A binder for the ester cyclase from an unclassified Symploca faces a chemically mixed surface. Aromatic and aliphatic side chains line a set of strands, while charged and polar groups sit among them and on the neighboring loops and helix. The problem is to cover the greasy parts without stranding polar groups away from water.

Target sequence: MTPVELVHHFYEDIWNKQDYSQIPILLRKDLVFHGSLGQDKRGLSEFADYVRMVTTALDDYCCTVEELIVEENKAFAKMLFEGVHQGDLMGYAPTGKPVCWAGAALFTCKAGKIAELWVQGDVYGLLSQLENAKSLVEK

Starting binder: EEEEEEEEEERLERIIEQEIEQLEELFRRAKKLGILSPRVREFAEQWLRNLREKLRELRRRRRRRRRRRRR

Here is the predicted structure of the unmutated complex.
């Protein structure tokens, strides 16, 4: 599977559809995942738990890949994340409000699977939205 | 109340600093690999500019708070 196919299926199947059967198909067992704010995960079980946590907190979760650049076995993606805040997220009780934030990721592929992933989201922007939503709901 | 707000501002400052560092490292790795398009590079630079501006504003706000406390 090419890096282009891997990145698109990674977001569309695992994140957007929560099809966990795709995790061992797209990701290597020794996956290294570097998430925002030190949320590092190793291996498929920890990654699956992270996906579950995020998609439980955000209803209708959707990641759109806006730009994808590939060089050999590496891919750089610019993404847009969206969802509806329906569960505990980053210390915020659910607000029912939509959130939308940008992200960037660097993928390293090995033997037709994703081996390493560095993801940075606009965490401050997300936190600002959650804080504003909390203020509106509490009024 | 003021103590809670100060603790939250301190936490936010650390979060922004860490986000800037992680984003700089991500783009540095991508630049080294030659895989940043001009559009993505501009996106990255704007993102860093926005974070740096927010960090400066938060630091100014915290400095003003400390000065008021000393009076």
């Amino acid at each position: 599977m090419t890096p282009v196919e891997l990145v698109h299926h990674f977001y569309e199947d695992i994140w957007n559809k929560q099809d966990y059967s795709q995790i061992p198909i797209l990701l290597r067992k020794d996956l290294v995942f570097h998430g925002s704010l030190g949320q590092d995960k190793r291996g498929l079980s920890e990654f699956a738990d992270y996906v579950r946590m995020v998609t439980t907190a955000l209803d209708d979760y959707c990641c759109t890949v806006e730009e994808l650049i590939v060089e050999e076995n590496k891919a750089f993606a610019k993404m847009l994340f969206e969802g509806v805040h329906q569960g505990d997220l980053m210390g915020y009780a659910p607000t029912g409000k939509p959130v939308c934030w940008a992200g960037a990721a660097l993928f390293t592929c090995k033997a037709g699977k994703i081996a390493e992933l560095w993801v940075q989201g606009d965490v401050y922007g997300l936190l600002s939205q959650l804080e504003n939503a909390k203020s509106l709901v509490e009024k | 109340e003021e103590e809670e707000e100060e603790e939250e501002e301190e936490r936010l400052e650390r979060i922004i600093e860490q986000e800037i560092e992680q984003l700089e490292e991500l783009f540095r790795r991508a630049k080294k690999l030659g895989i940043l398009s001009p559009r993505v590079r501009e996106f990255a630079e704007q993102w860093l500019r926005n974070l740096r501006e927010k960090l400066r504003e938060l630091r100014r706000r915290r400095r003003r708070r400390r000065r008021r406390r000393r009076r």

Every structure and binding outcome here comes from prediction, and nothing has been measured.

The 71-residue minibinder meets the target with two helices joined by a loop. Each mutant is made from, and compared with, the template, meaning the best design so far.

## Mutant 1: E19->F and A30->F

Two changes in helix 1, E19->F and A30->F, make the modelled interaction far weaker. In the template, E19 hydrogen bonds to the backbone of target V123 and Y124, and A30 rests against target F76. The mutant cannot be placed reliably, so its contacts are unknown. Lost hydrogen bonding and crowding are both plausible causes.

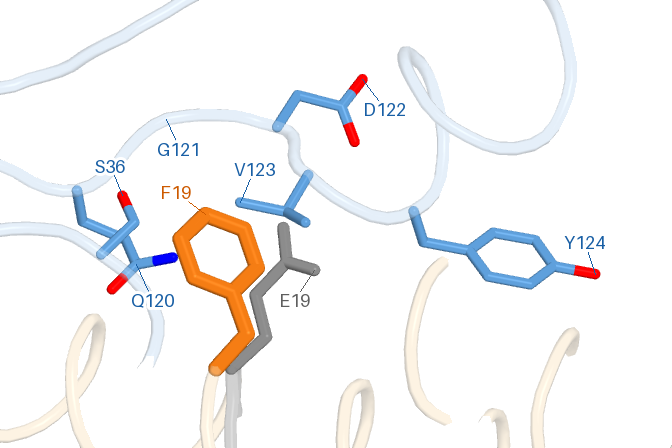
E19->F overlaid on the earlier pose, with the old side chain gray, the new one orange and target residues including D122, V123 and Y124 blue. Only one of the repeated predictions is pictured each time, with dashes for its possible hydrogen bonds; the text follows the consensus of the predictions, so the two can differ.

## Mutant 2: I16->L and L51->W

With I16->L in helix 1 and L51->W in helix 2, the modelled interaction gets stronger. Position 16 lies against target Y124 either way. L51 only grazes that tyrosine, whereas W51 reaches target Q120 and D122. The broad indole may fill unused space, although the pairing prevents crediting it alone. Both changes enter the template.

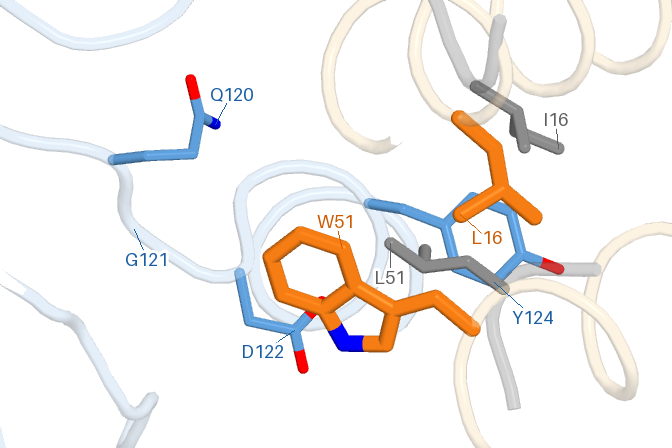
L51->W and I16->L beside target Q120, D122 and Y124.

## Mutant 3: E8->K

Reversing a charge early in helix 1, E8->K, is predicted to be tolerated. E8 hydrogen bonds to target Y92 but sits near the target's negative E131. Lysine exchanges that bond for a salt bridge with E131, and the effects may cancel. The template keeps E8.

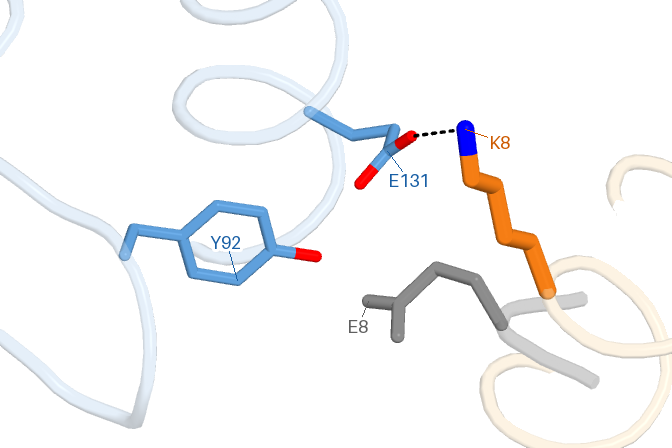
E8->K with target Y92 and E131.

## Mutant 4: Q18->M

Q18->M in helix 1 leaves the modelled interaction about the same. Both side chains lean on target L37, so extra hydrophobicity appears to buy little here. Glutamine stays.

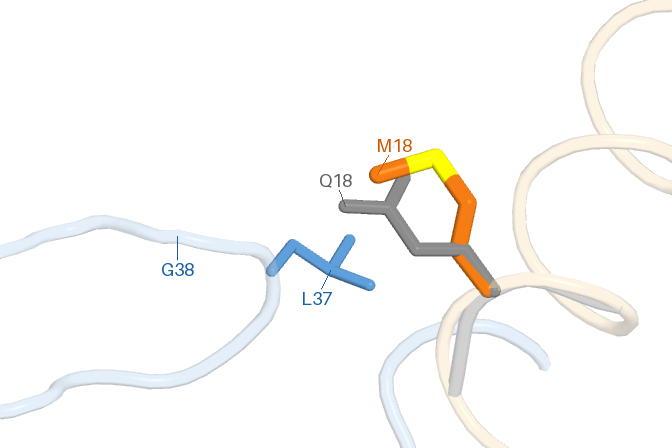
Q18->M next to target L37 and G38.

## Mutant 5: L16->Q and E19->D

The helix 1 pair L16->Q and E19->D is predicted to be damaging. Q16 still meets target Y124, though with a more polar surface. D19 keeps the backbone hydrogen bonds and adds one to target Q120, but remains a negative charge beside target D122. Binder I15 and Q22 also lose their packing against target L37, perhaps because the shorter aspartate shifts the helix.

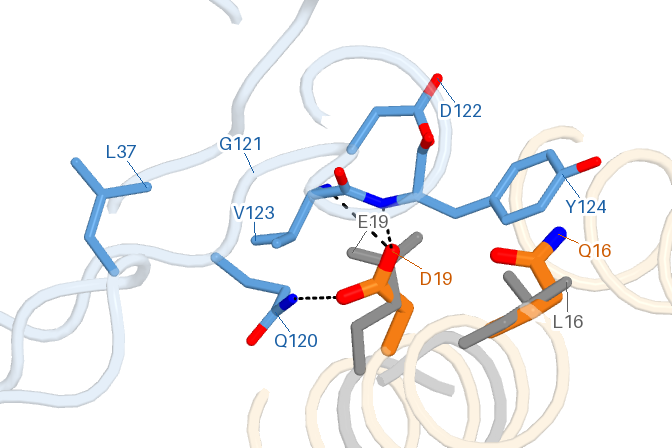
E19->D and L16->Q near target L37, Q120, D122 and Y124.

## Mutant 6: W47->Y and K54->Y

Putting tyrosines into helix 2, W47->Y and K54->Y, greatly weakens the modelled interaction. The template's W47 spreads over target K78, A102, G103 and A104, while K54 touches target Y124. No trustworthy binding arrangement emerges for the mutant. A smaller ring may cover the alanine and glycine patch poorly, but either change could be responsible.

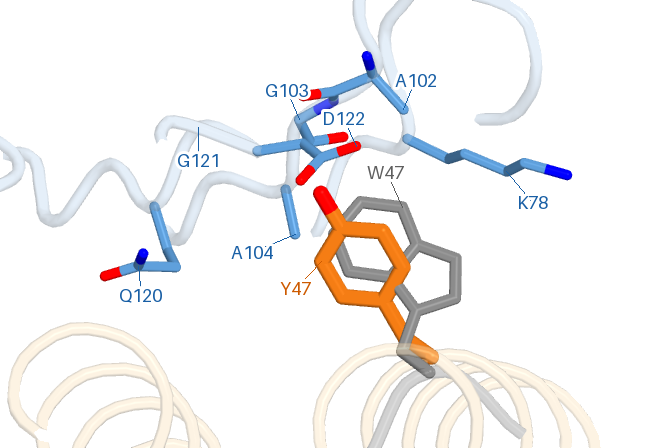
W47->Y with target K78, A102, G103 and A104.

## Mutant 7: R39->F

The modelled interaction gets weaker with R39->F in helix 2. Arginine forms a salt bridge with target E67 and touches target I69. Phenylalanine packs more widely, against target E67, I69, F76 and K78, but cannot pair with a charge, and binder F27 loses touch with F76. The added packing apparently fails to repay these losses.

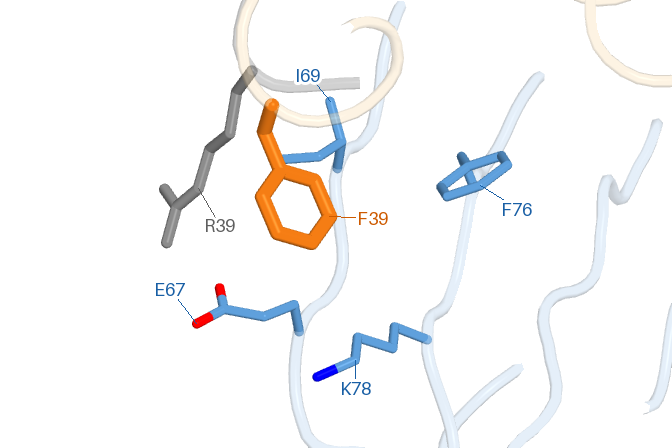
R39->F among target E67, I69, F76 and K78.

## Mutant 8: E19->R and L26->A

Combining E19->R and L26->A in helix 1 is predicted to be severely damaging, and the binder's position becomes uncertain. Arginine might seem a good partner for target D122, yet it cannot accept backbone hydrogen bonds as glutamate can. Alanine removes most of a side chain that nestles among target F76, L106, W118 and V119. Either loss could matter.

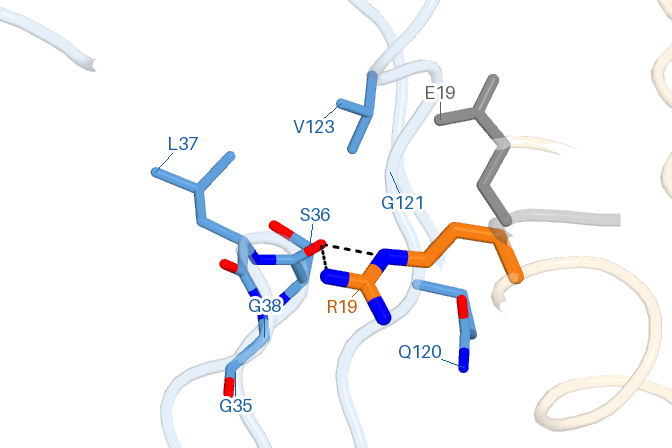
E19->R near target S36, L37, Q120 and V123.

## Mutant 9: E19->Q

On its own, E19->Q in helix 1 is predicted to be advantageous. Glutamine preserves the hydrogen bonds to the backbone of target V123 and Y124, and it hydrogen bonds to target D122, where glutamate presents a like charge. The likely benefit is that an amide keeps the same reach while removing the repulsion. Q19 joins L16 and W51 in the template.

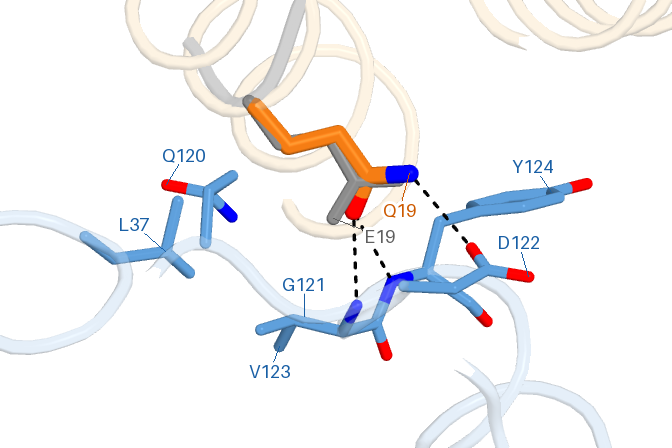
E19->Q beside target D122, V123 and Y124.

## Mutant 10: F27->W and I35->Y

F27->W in helix 1 and I35->Y in the loop weaken the modelled interaction. F27 rests on target F76, but W27 finds no lasting partner. I35 fits against target V70, E71, K74 and A75, whereas tyrosine gives up V70, reaches target F76 and L106, and hydrogen bonds to the A75 backbone. Binder Q22 also loses its hydrogen bond to target Q120, suggesting that the bulkier pair disturbs helix 1.

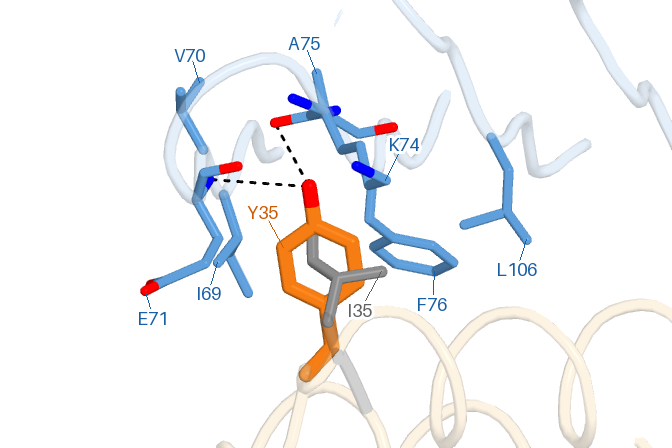
I35->Y with target E71, K74, A75, F76 and L106.

## Mutant 11: N50->R and L58->V

The helix 2 changes N50->R and L58->V are predicted to be tolerated, with no clear gain. Neither residue at position 50 engages the target consistently, and valine keeps leucine's contact with target Y124. The template is unchanged.

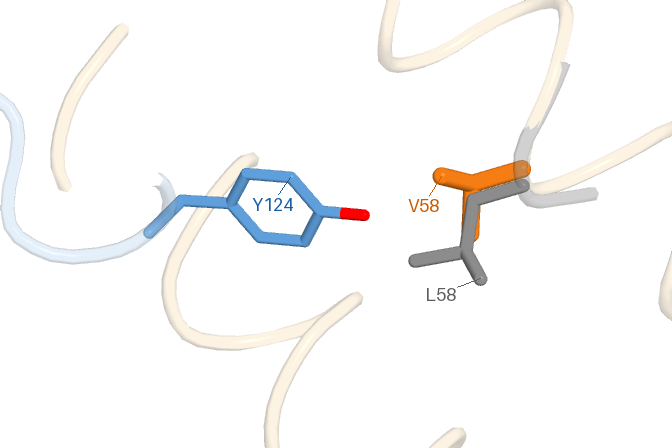
L58->V beside target Y124.

## Mutant 12: Q19->F and I35->L

When Q19->F in helix 1 accompanies I35->L in the loop, the modelled interaction gets much weaker. There is no dependable complex to inspect. A phenyl ring cannot reproduce glutamine's hydrogen bonds to target D122, V123 and Y124, which fits the result of mutant 1, though leucine's different branching may also hurt the loop's fit.

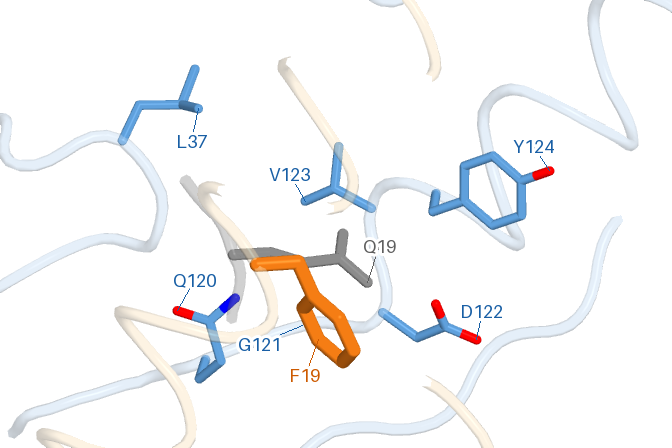
Q19->F near target D122, V123 and Y124.

## Mutant 13: R29->P and L33->F

Late in helix 1, R29->P with L33->F is predicted to be highly damaging. R29 lies along target L106 and W118, contacts that proline does not sustain. F33 keeps those same partners but loses leucine's contact with target K74. Proline lacks a backbone NH and may distort the helix, which could explain why binder Q22 loses its hydrogen bonds to target G38 and Q120.

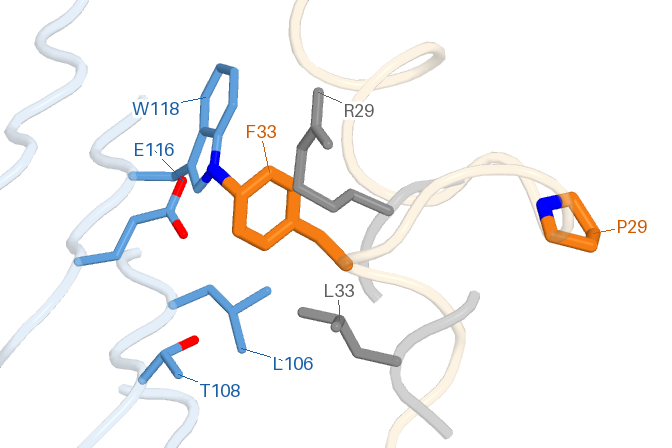
L33->F and R29->P by target L106 and W118, with the old binder overlaid on the new pose.

## Mutant 14: V40->W

A single enlargement in helix 2, V40->W, makes the modelled interaction far weaker. Valine sits against target I69 and F76, while tryptophan leaves I69 and spans target F76, A77, K78 and A104. Over on helix 1, Q22 lets go of target L37 and stops hydrogen bonding to G38 and Q120. The indole probably acts as a wedge in an already snug space.

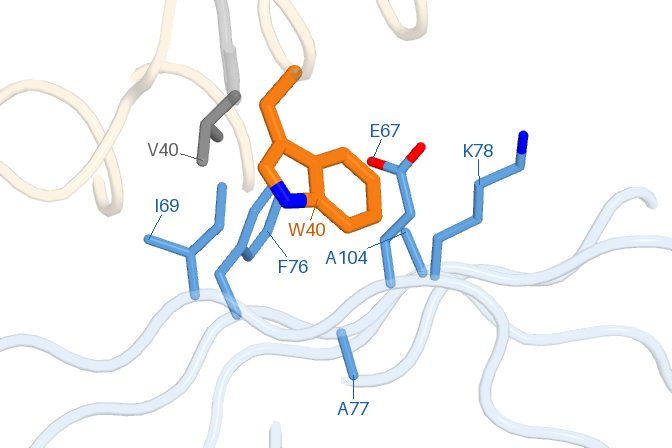
V40->W among target I69, F76, A77, K78 and A104.

## Mutant 15: G34->R and W47->N

G34->R in the loop plus W47->N in helix 2 is predicted to be very damaging. Position 34 only brushes target E71 before and after. The small, polar N47 holds none of tryptophan's contacts with target K78 and A102 through A104. That lost cover is the likelier cause, although replacing a flexible glycine could also strain the loop.

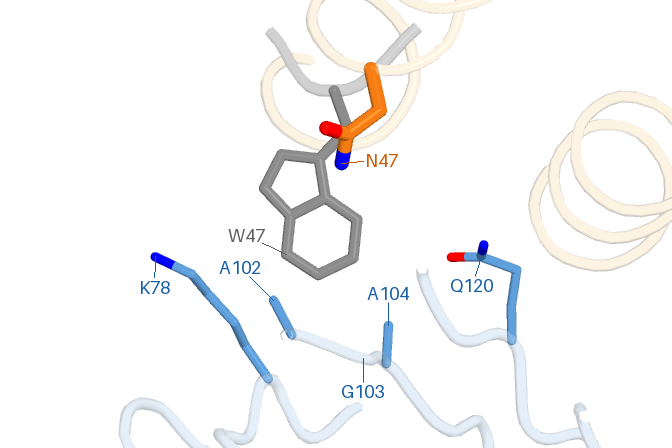
W47->N with target K78, A102, G103 and A104.

## Mutant 16: Q19->L and L33->W

Changing Q19->L and L33->W, both in helix 1, gives a weaker modelled interaction. Leucine touches target L37, V123 and Y124 but forfeits glutamine's hydrogen bonds. W33 retains the contacts of L33 and adds target F107 and T108. The polar losses, which include the bonds from binder E8 to target Y92 and binder R11 to target M90, seem to outweigh the extra packing.

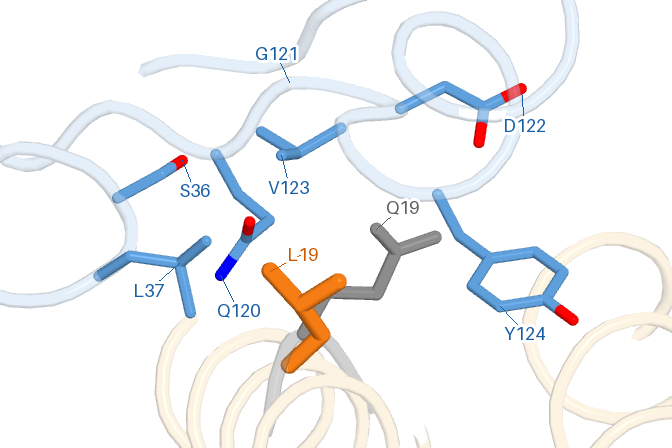
Q19->L beside target L37, D122, V123 and Y124.

## Mutant 17: K54->D

The modelled interaction holds roughly steady after K54->D in helix 2. Aspartate touches target Y124 as lysine does, suggesting that the sign of this charge matters little. The template retains K54.

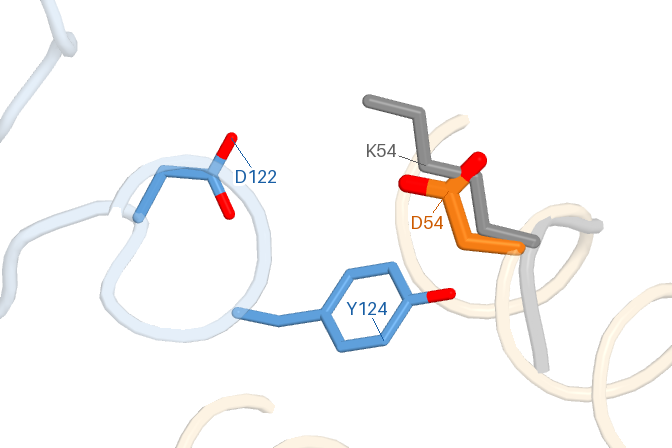
K54->D with target D122 and Y124.

## Mutant 18: L26->D

L26->D in helix 1 sharply weakens the modelled interaction. Leucine's contacts with target F76, L106, W118 and V119 give way to a hydrogen bond with target Q120, and binder I15 and Q22 come away from target L37. That bond is probably poor compensation for putting a carboxylate against a hydrophobic patch.

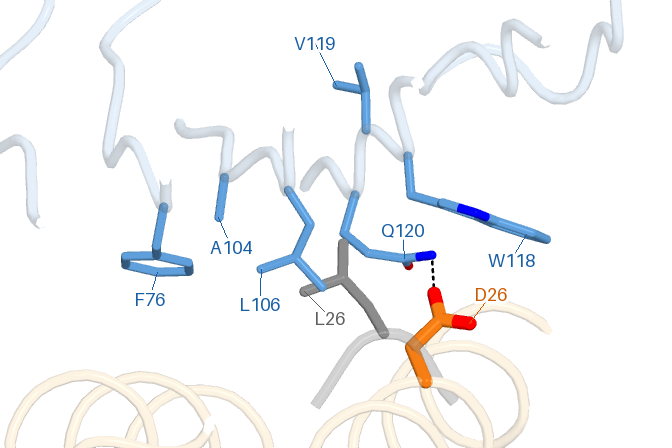
L26->D among target F76, L106, W118, V119 and Q120.

## Mutant 19: R29->K and I35->Q

Together, R29->K in helix 1 and I35->Q in the loop are predicted to be strongly damaging. Lysine keeps arginine's contacts with target L106 and W118. Glutamine, however, abandons isoleucine's seat on target V70, E71, K74 and A75 and merely skims E71. Binder Q22 again loses its hydrogen bonds. The loop change looks more responsible, but it is not tested alone.

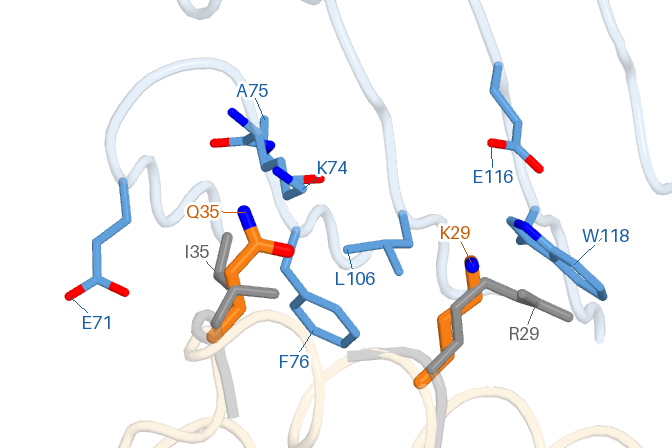
I35->Q and R29->K near target E71, K74, L106 and W118.

## What this target wants

The best design is mutant 9, which carries I16->L, E19->Q and L51->W. Its modelled interaction is far stronger than that of the starting binder, and its interface is predicted with confidence.

Final binder: EEEEEEEEEERLERILEQQIEQLEELFRRAKKLGILSPRVREFAEQWLRNWREKLRELRRRRRRRRRRRRR

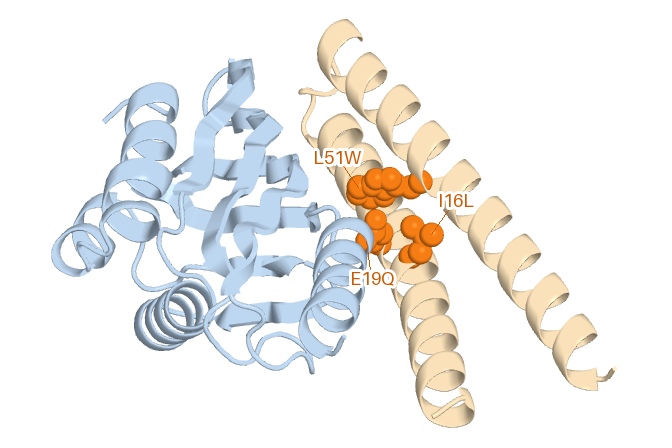
The whole final complex, with the target pale blue, the binder pale orange and side chains that differ from the start as orange spheres.

The predictions favor a binder that covers the target's strands with well-fitted hydrophobic side chains. Binder L26 fills the patch around target F76, L106 and W118, and compact V40 suits the space by target I69 and F76. Paired changes also suggest keeping a branched I35 in the binder's loop and a broad W47 over target A102 through A104. Binder W51, favored together with L16, extends the cover to target Q120 through D122.

The polar groups call for matched partners. At binder position 19, the favored residue is glutamine, a neutral amide that bonds to both target D122 and the adjoining backbone. Binder R39 supplies a positive charge for target E67. Binder Q22 is never changed, but its hydrogen bonds to target G38 and Q120 vanish in several mutants predicted to be weaker, so they look worth preserving. Binder positions 8, 18, 50, 54 and 58 tolerate the changes tried.

The predictions argue against an acid at binder position 26, a bulky ring at 40 and trading away the salt bridge at 39. With less certainty, because the changes come in pairs, they also disfavor hydrophobic residues or arginine at 19, proline in helix 1, and polar amides at 35 or 47.